Engineer: The target is the ribosomal silencing factor RsfS from Spirochaetota: MKKEQEIAKEFIKILDDKKVEDISCIMISEALPIADYFIIGTVQSSHQVSAIVKEAEDLARKFNFRIINRHATEQNGWFLLDFNIVIIHLFTPEMREYYQLENLWKKYAVNKESLEPLKH

The starting binder is a nanobody: EVQLVESGGGLVQPGGSLRLSCAASGRTFSIHRVGWFRQAPGQEREFVALIYWSDGITDYSDSAKGRFTISRDNAKNTVYLQMNSLKPEDTGVYFCAALVLGDGVKVYWGQGTQVTVSS

The two are predicted to dock like this:
């Protein structure tokens, strides 16, 4: 298993444990080779996001990441966690519907547990 | 919209140095980070270095660490890649890319600049 896949799976587990809804994973390197994975999920509150951020930063330290990035966007309801090769997008339900980010790269979606391409 | 133009590539001997430039124009306030990537013939494009636009924090691939330095000139909206101790393995087309956040997620690429390390 590639190291970037292991890292993505661990972040997805954090999101699952924190009850993030509708988690999608996109192998973005296939479309935009600026990162390996986008992970997208729905959150209900800033408190939920704060708990996720803490766990994600602890995981990044475990993997010896040189950069720990908690930078959120300036837009309400869209929270971005950027760890270089994995970028996590957390949306409130309204903002997820507005941006529909995963639809742009639906072709590159992978199963969140195996990280294998989804069947069309 | 953001436009990126790379420059500074060329032919250099092993052990030599080059400085690449990535000049950004347009709506540069929307830039989240800029990265350098490279691609050798028959190979996948690989990450080299990145710099975050707002705070200047940097990261490097293992192959770049200790030899390459990414930096930014705030006044010129330009990102640099200083490449020292160049090896034949560094040969390839070098691209800069800007990750832009705002009305969605967008990535803008430059056209690339050729770096050739050969005796």
């Amino acid at each position: 298993m590639k190291k970037e896949q292991e890292i993505a799976k661990e972040f997805i587990k954090i999101l699952d444990d924190k009850k993030v809804e509708d988690i999608s994973c996109i192998m973005i390197s296939e479309a935009l080779p600026i990162a390996d994975y986008f992970i997208i999920g729905t959150v209900q509150s800033s408190h939920q996001v704060s708990a996720i951020v803490k766990e994600a930063e602890d995981l990044a330290r475990k993997f010896n990441f040189r950069i720990i990035n908690r930078h959120a966007t300036e837009q309400n309801g869209w929270f971005l966690l950027d760890f270089n090769i994995v970028i996590i997008h957390l949306f409130t339900p309204e903002m997820r519907e507005y941006y529909q980010l995963e639809n742009l790269w639906k072709k590159y979606a992978v199963n969140k547990e195996s990280l294998e391409p989804l069947k069309h | 919209e953001v436009q990126l133009v790379e420059s500074g590539g060329g032919l250099v001997q092993p052990g030599g140095s080059l400085r690449l430039s990535c000049a950004a124009s347009g709506r540069t306030f929307s830039i989240h980070r800029v990265g350098w990537f490279r691609q050798a013939p028959g190979q996948e494009r690989e990450f080299v270095a990145l710099i975050y636009w707002s705070d200047g924090i940097t990261d490097y691939s293992d192959s770049a660490k200790g030899r390459f330095t990414i930096s930014r000139d705030n006044a010129k909206n330009t990102v640099y890649l200083q490449m020292n101790s160049l090896k034949p393995e560094d040969t390839g087309v070098y691209f800069c890319a800007a990750l832009v956040l705002g009305d969605g997620v967008k990535v803008y690429w430059g056209q690339g600049t050729q770096v050739t390390v050969s005796s």

How does it sit?

Analyst: Numbering each chain sequentially, CDR1's His32 and Arg33 and CDR2's Tyr52 converge on target Asp82. CDR2 also meets target Arg66 and Ile67. CDR3 covers a hydrophobic patch including target Ile34, Trp78 and Leu80. The structures and every effect on binding are computational predictions, not measurements.

Engineer: Does the binder attach better after His32→Arg/Arg33→Asn?

Analyst: No, it is predicted to attach far less well. Both original residues bond to target Asp82, Arg33 through a salt bridge that neutral asparagine cannot make. No reliable pose emerges, so arginine next door apparently fails to compensate.

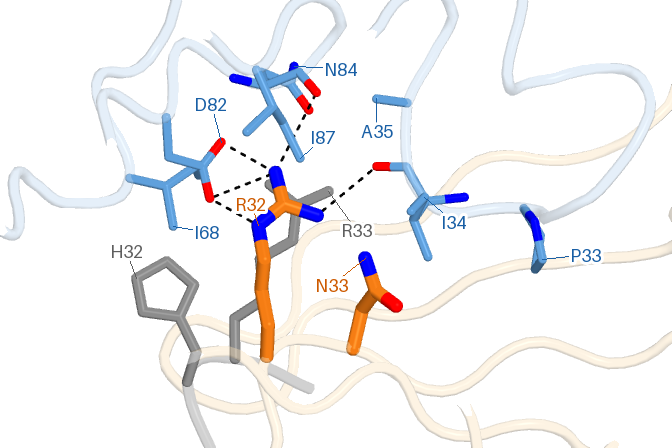
His32→Arg/Arg33→Asn near target Ile34, Asp82 and Asn84, with old side chains gray, new ones orange and target residues blue. These views use one predicted model apiece and draw its polar contacts as dashes; the discussion ignores those that don't recur across predictions.

Engineer: What does Tyr52→Ser/Leu99→Gly do to affinity?

Analyst: It sharply reduces predicted affinity. Binder Tyr52 rests against target Ile67 and Asp82, and binder Leu99 against target Ile34. Shrinking both probably removes too much packing, and the placement becomes uncertain.

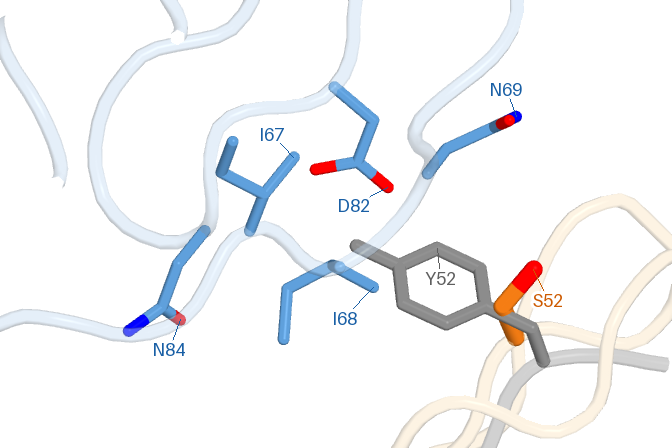
Tyr52→Ser beside target Ile67 and Asp82.

Engineer: Which way does affinity move with Tyr52→Asn/Gly104→Phe?

Analyst: Steeply downward in the prediction, with no dependable pose. Asparagine lacks the ring that covers target Ile67, while phenylalanine adds bulk where glycine only grazes target Trp78 and Tyr99. Either could be responsible.

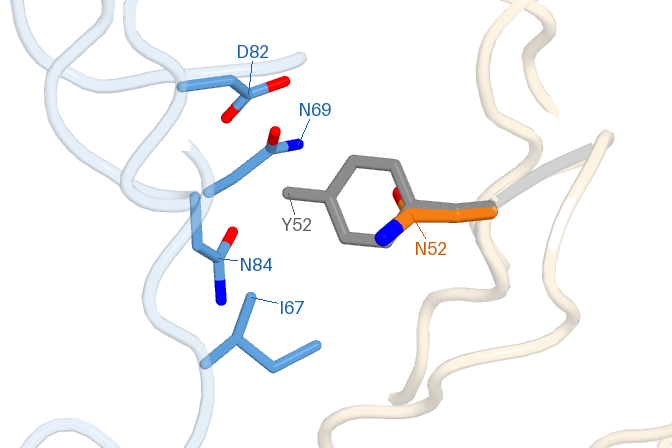
Tyr52→Asn, overlaid on the baseline pose, near target Ile67 and Asp82.

Engineer: Is Tyr52→His/Ile57→Val worth pursuing?

Analyst: No, it is expected to bind much worse and finds no convincing placement. Binder Ile57 only brushes target Ile67, so I suspect histidine, a smaller and more polar ring than tyrosine.

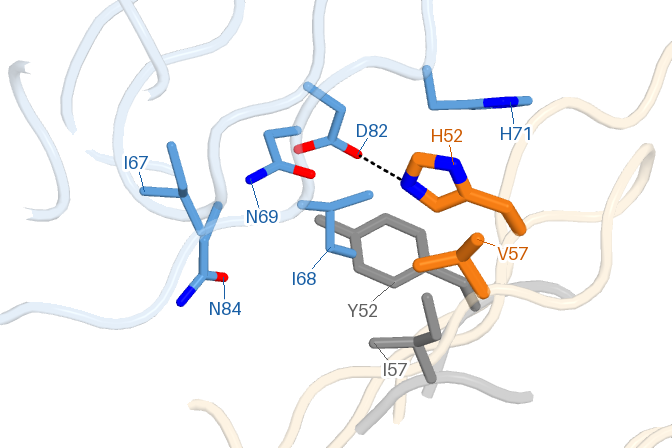
Tyr52→His/Ile57→Val near target Ile67, His71 and Asp82.

Engineer: Does Tyr52→Phe/Leu101→Phe attach better?

Analyst: Yes, it is predicted to, and it becomes the baseline. Binder Phe52 loses the hydrogen bond to target Asp82 but keeps the packing. Binder Phe101 retains target Trp78 and Leu80 and also reaches Ile87 and His89. Fuller packing plausibly outweighs both that lost bond and the loss of binder Asp59's salt bridge to target Arg66, though neither replacement can take sole credit.

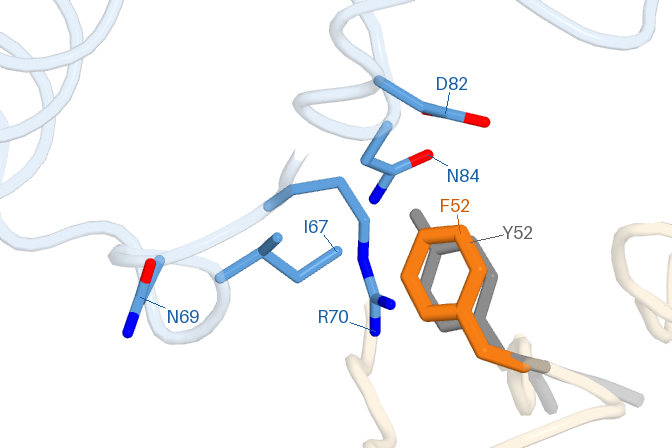
Tyr52→Phe beside target Ile67 and Asp82.

Engineer: How does Thr58→Ser/Gly104→Gln affect affinity?

Analyst: It reduces computed affinity. Binder Thr58 hydrogen-bonds to target Arg66, whereas serine keeps no stable contact. Glutamine only skims target Trp78, and binder Gly102 loses its backbone bond to target Tyr99, so both loops give something up.

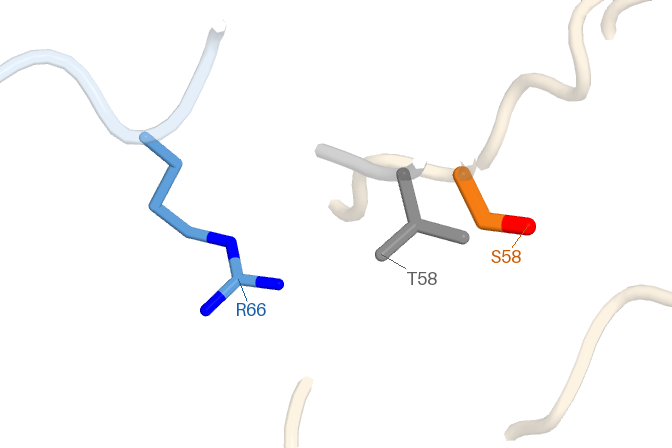
Thr58→Ser beside target Arg66.

Engineer: Where does affinity go with Arg33→Phe/Asp59→Lys?

Analyst: Far downward, by prediction, leaving no trustworthy pose. Phenylalanine cannot reproduce Arg33's salt bridge to target Asp82 or its hydrogen bonds to the target backbone. Lysine replaces a hydrogen-bond partner of target Asn84 and may repel nearby Arg66.

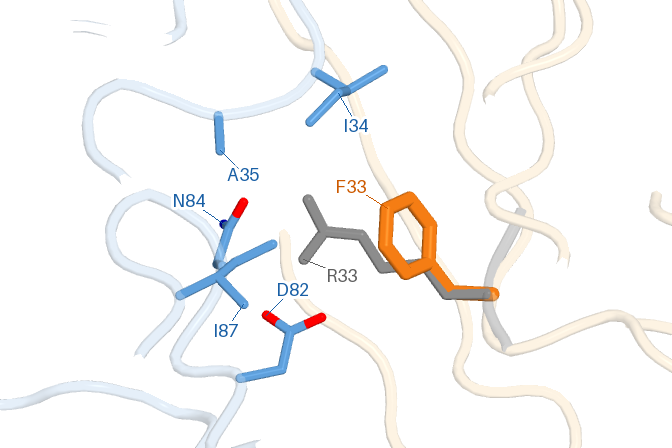
Arg33→Phe, overlaid on the baseline pose, near target Ile34, Asp82 and Asn84.

Engineer: Is His32→Asp/Ile57→Ser worth taking further?

Analyst: No, modelled binding is much worse and the pose is unresolved. Binder His32 hydrogen-bonds to target Asp82, so aspartate would probably set one negative charge against another. Ile57 has only marginal contacts to lose.

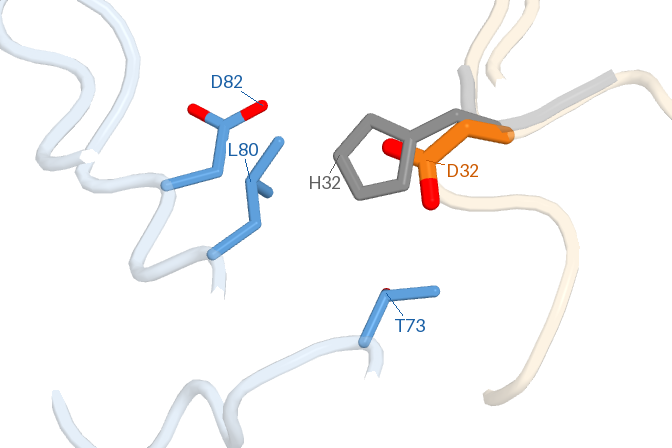
His32→Asp, overlaid on the baseline pose, near target Leu80 and Asp82.

Engineer: Does Gly102→Phe/Val105→Ala improve attachment?

Analyst: No, predicted attachment is far weaker. Binder Val105 nestles among target Phe38, Trp78, Leu101 and Trp105, but alanine reaches only Phe38, probably leaving a hydrophobic hollow underfilled. Binder Phe102 merely brushes target Tyr99, without glycine's backbone bond.

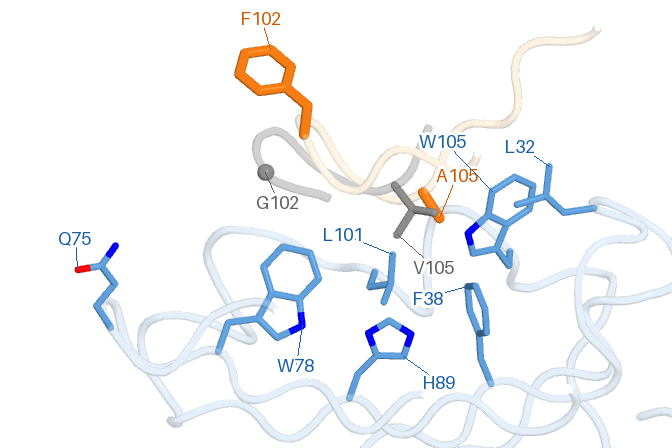
Gly102→Phe/Val105→Ala near target Phe38, Trp78, Leu101 and Trp105.

Engineer: What happens to affinity with Asp55→Ser/Phe101→Ile?

Analyst: Predicted affinity drops sharply, and no clear pose remains. Serine forfeits binder Asp55's salt bridge to target Arg70. Branched isoleucine may also fail to span the patch from target Trp78 to His89 as the flat ring does.

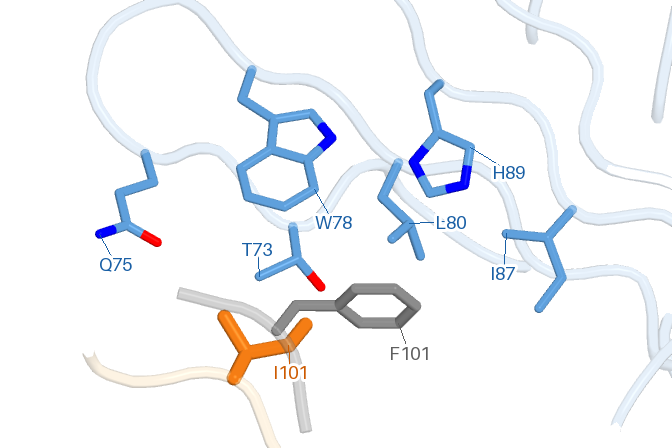
Phe101→Ile, overlaid on the baseline pose, near target Trp78, Leu80, Ile87 and His89.

Engineer: Which direction does Asp55→Gln/Thr58→Ile take affinity?

Analyst: A long way down in the calculation, without a credible placement. Glutamine has no charge to pair with target Arg70, and isoleucine has no hydroxyl for target Arg66. CDR2 may be losing its hold on both arginines.

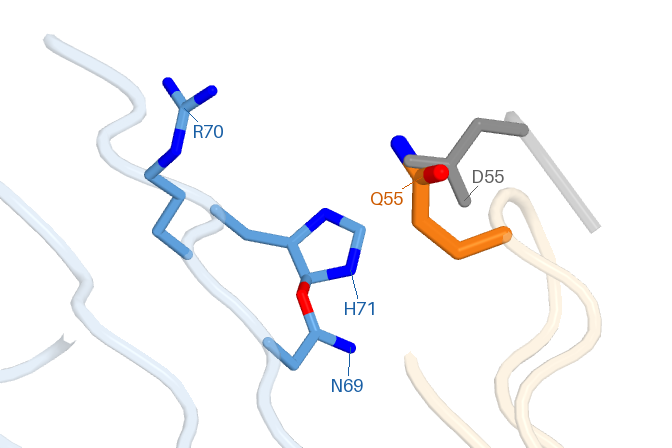
Asp55→Gln near target Arg70 and His71.

Engineer: Does Phe52→Gly/Thr58→Arg merit pursuing?

Analyst: No, it is predicted to bind far worse. Glycine abandons the packing on target Ile67 and Asp82, barely reaching Ile68. Binder Arg58 only grazes the like-charged target Arg66. Binder Leu50, Asp59 and Phe101 also lose packing, suggesting a wider shift that new contacts elsewhere do not offset.

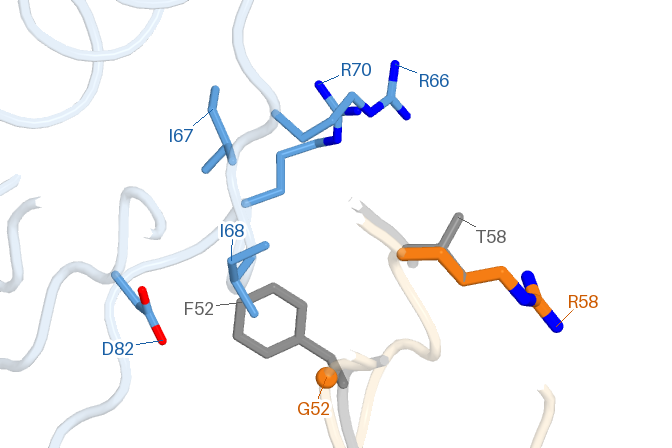
Phe52→Gly/Thr58→Arg near target Arg66, Ile67, Ile68 and Asp82.

Engineer: Is attachment better after His32→Ser/Ile57→Ala?

Analyst: No, it is expected to be much poorer, with the pose in doubt. Serine may be too short to reproduce histidine's bonding and packing at target Asp82. Charge repulsion cannot explain this case, and trimming position 57 may contribute.

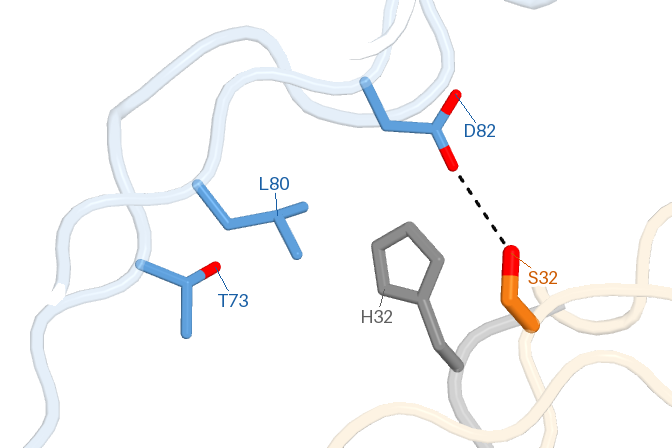
His32→Ser near target Leu80 and Asp82.

Engineer: What does Leu99→Tyr/Asp103→Val do to affinity?

Analyst: It greatly reduces modelled affinity and leaves no secure pose. Binder Leu99 fits against target Ile34, where tyrosine may be too bulky. Binder Asp103 hardly meets the target, so contacts say little about its role.

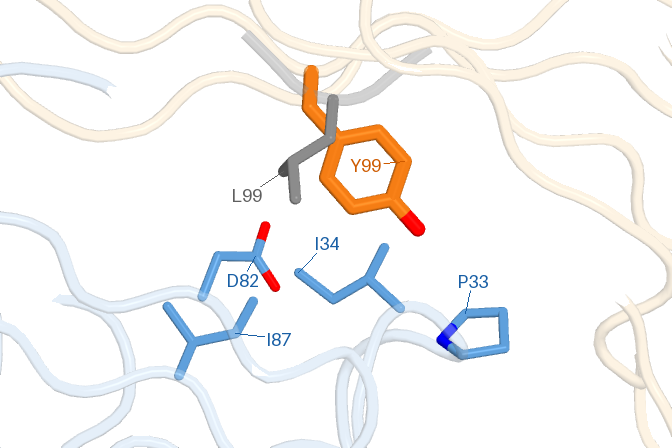
Leu99→Tyr near target Pro33, Ile34 and Ile87.

Engineer: Which way does Ile57→Met/Thr58→Trp move affinity?

Analyst: Upward in the prediction, making this the baseline. Binder Trp58 trades threonine's hydrogen bonds for packing against target Arg66, and binder Asp59 packs there too, although framework Trp109 leaves target Ile34. A broad aromatic face suits arginine's flat, charged end, which may explain the gain. Met57 only brushes target Arg66 and Ile67, but a contribution cannot be excluded.

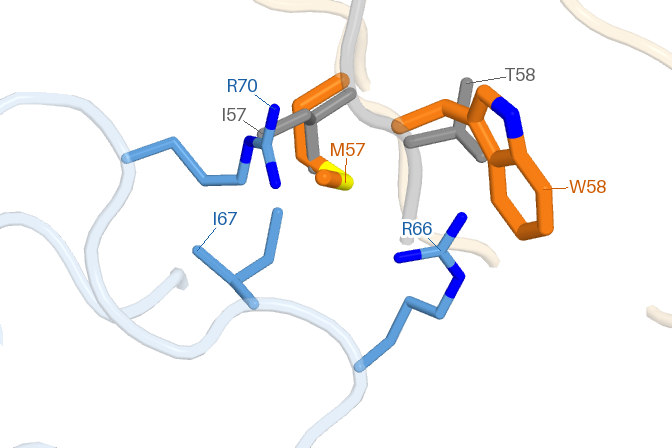
Ile57→Met/Thr58→Trp near target Arg66, Ile67 and Arg70.

Engineer: Is Ser54→Lys/Gly104→Arg worth pursuing?

Analyst: No, its computed binding is worse. Neither new side chain holds a lasting contact, just as Ser54 holds none. Binder Gly102 loses its bond to target Tyr99, as it does with glutamine at 104, and binder Phe101 slips off target Ile87. CDR3's shape may depend on glycine here.

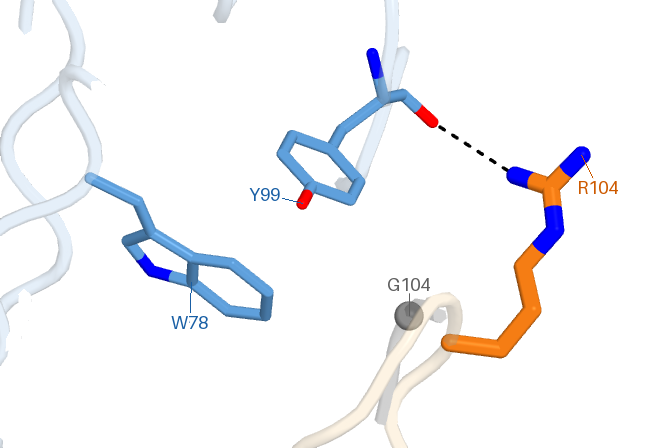
Gly104→Arg near target Trp78 and Tyr99.

Engineer: Does the binder attach better with Arg33→Lys/Phe52→Leu?

Analyst: No, far less well in the prediction. Lysine keeps the salt bridge to target Asp82 and the bond to Ile34's backbone, but loses the bond to Asn84. Leucine packs on target Ile68 instead of Ile67, His71 and Asp82. Preserving charge and hydrophobicity seems insufficient without the original shapes.

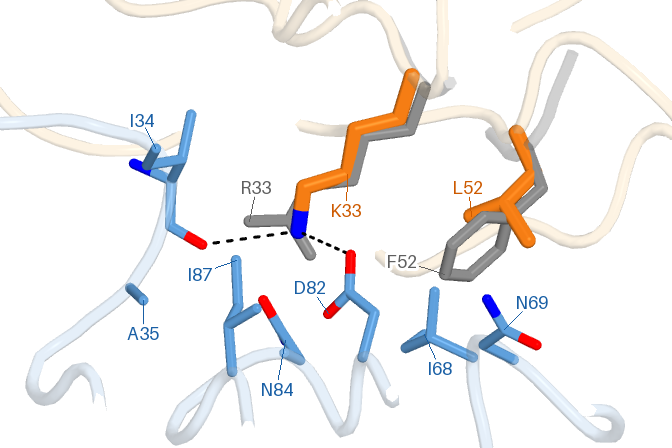
Arg33→Lys/Phe52→Leu near target Ile34, Ile68, Asp82 and Asn84.

Engineer: How does Asp55→Thr/Phe101→Tyr change affinity?

Analyst: It lowers predicted affinity. Threonine loses the salt bridge to target Arg70, and CDR2's packing shifts from target Ile67 to Ile68. Tyrosine keeps target Trp78 and Leu80 but loses Ile87 and His89, perhaps because its hydroxyl fits poorly there.

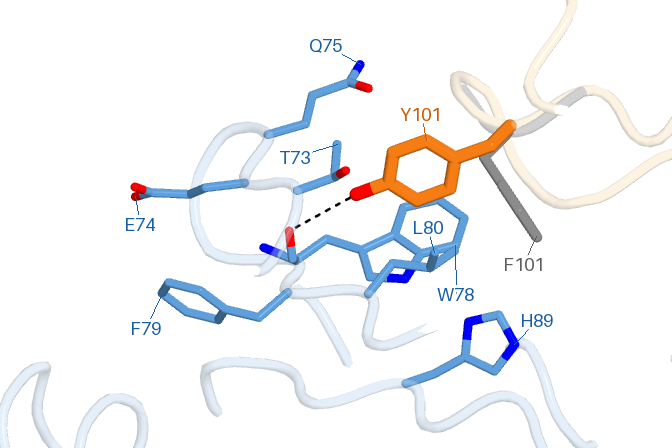
Phe101→Tyr near target Trp78, Leu80 and His89.

Engineer: Which design comes out best overall?

Analyst: The one carrying Tyr52→Phe/Ile57→Met/Thr58→Trp/Leu101→Phe. It is predicted to bind far better than the start, with moderate confidence in its interface.

Its sequence is: EVQLVESGGGLVQPGGSLRLSCAASGRTFSIHRVGWFRQAPGQEREFVALIFWSDGMWDYSDSAKGRFTISRDNAKNTVYLQMNSLKPEDTGVYFCAALVFGDGVKVYWGQGTQVTVSS

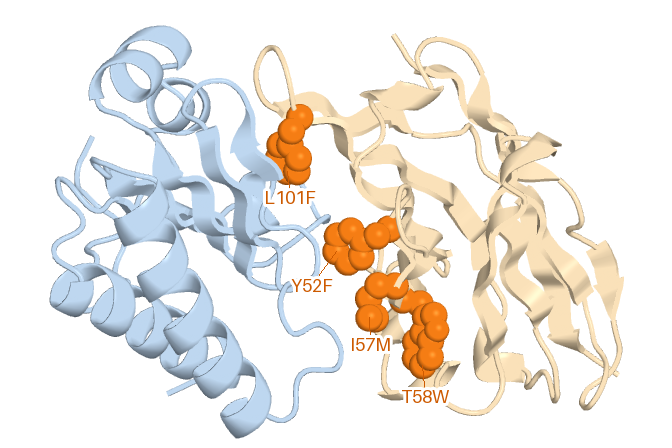
The whole final complex, with the target pale blue, the binder pale orange and side chains differing from the start as orange spheres.

Engineer: What does this target want from a binder?

Analyst: The predictions favor a polar anchor surrounded by close packing. In CDR1, that means His32 and Arg33 on target Asp82, with the arginine also bonding to the target backbone. In CDR2, they favor phenylalanine at 52 against target Ile67, a negative charge at 55 for target Arg70, and tryptophan at 58 with Asp59 against target Arg66. In CDR3, they favor Leu99 on target Ile34, Phe101 across target Trp78, Leu80, Ile87 and His89, and Val105 in the neighboring hydrophobic hollow, with glycines at 102 and 104.

They disfavor small or non-aromatic residues, or histidine, at binder position 52, an acid facing target Asp82, positive charges facing target Arg66, and shrinking the hydrophobic side chains of CDR3. Because every variant pairs its replacements, each single-position preference remains an inference.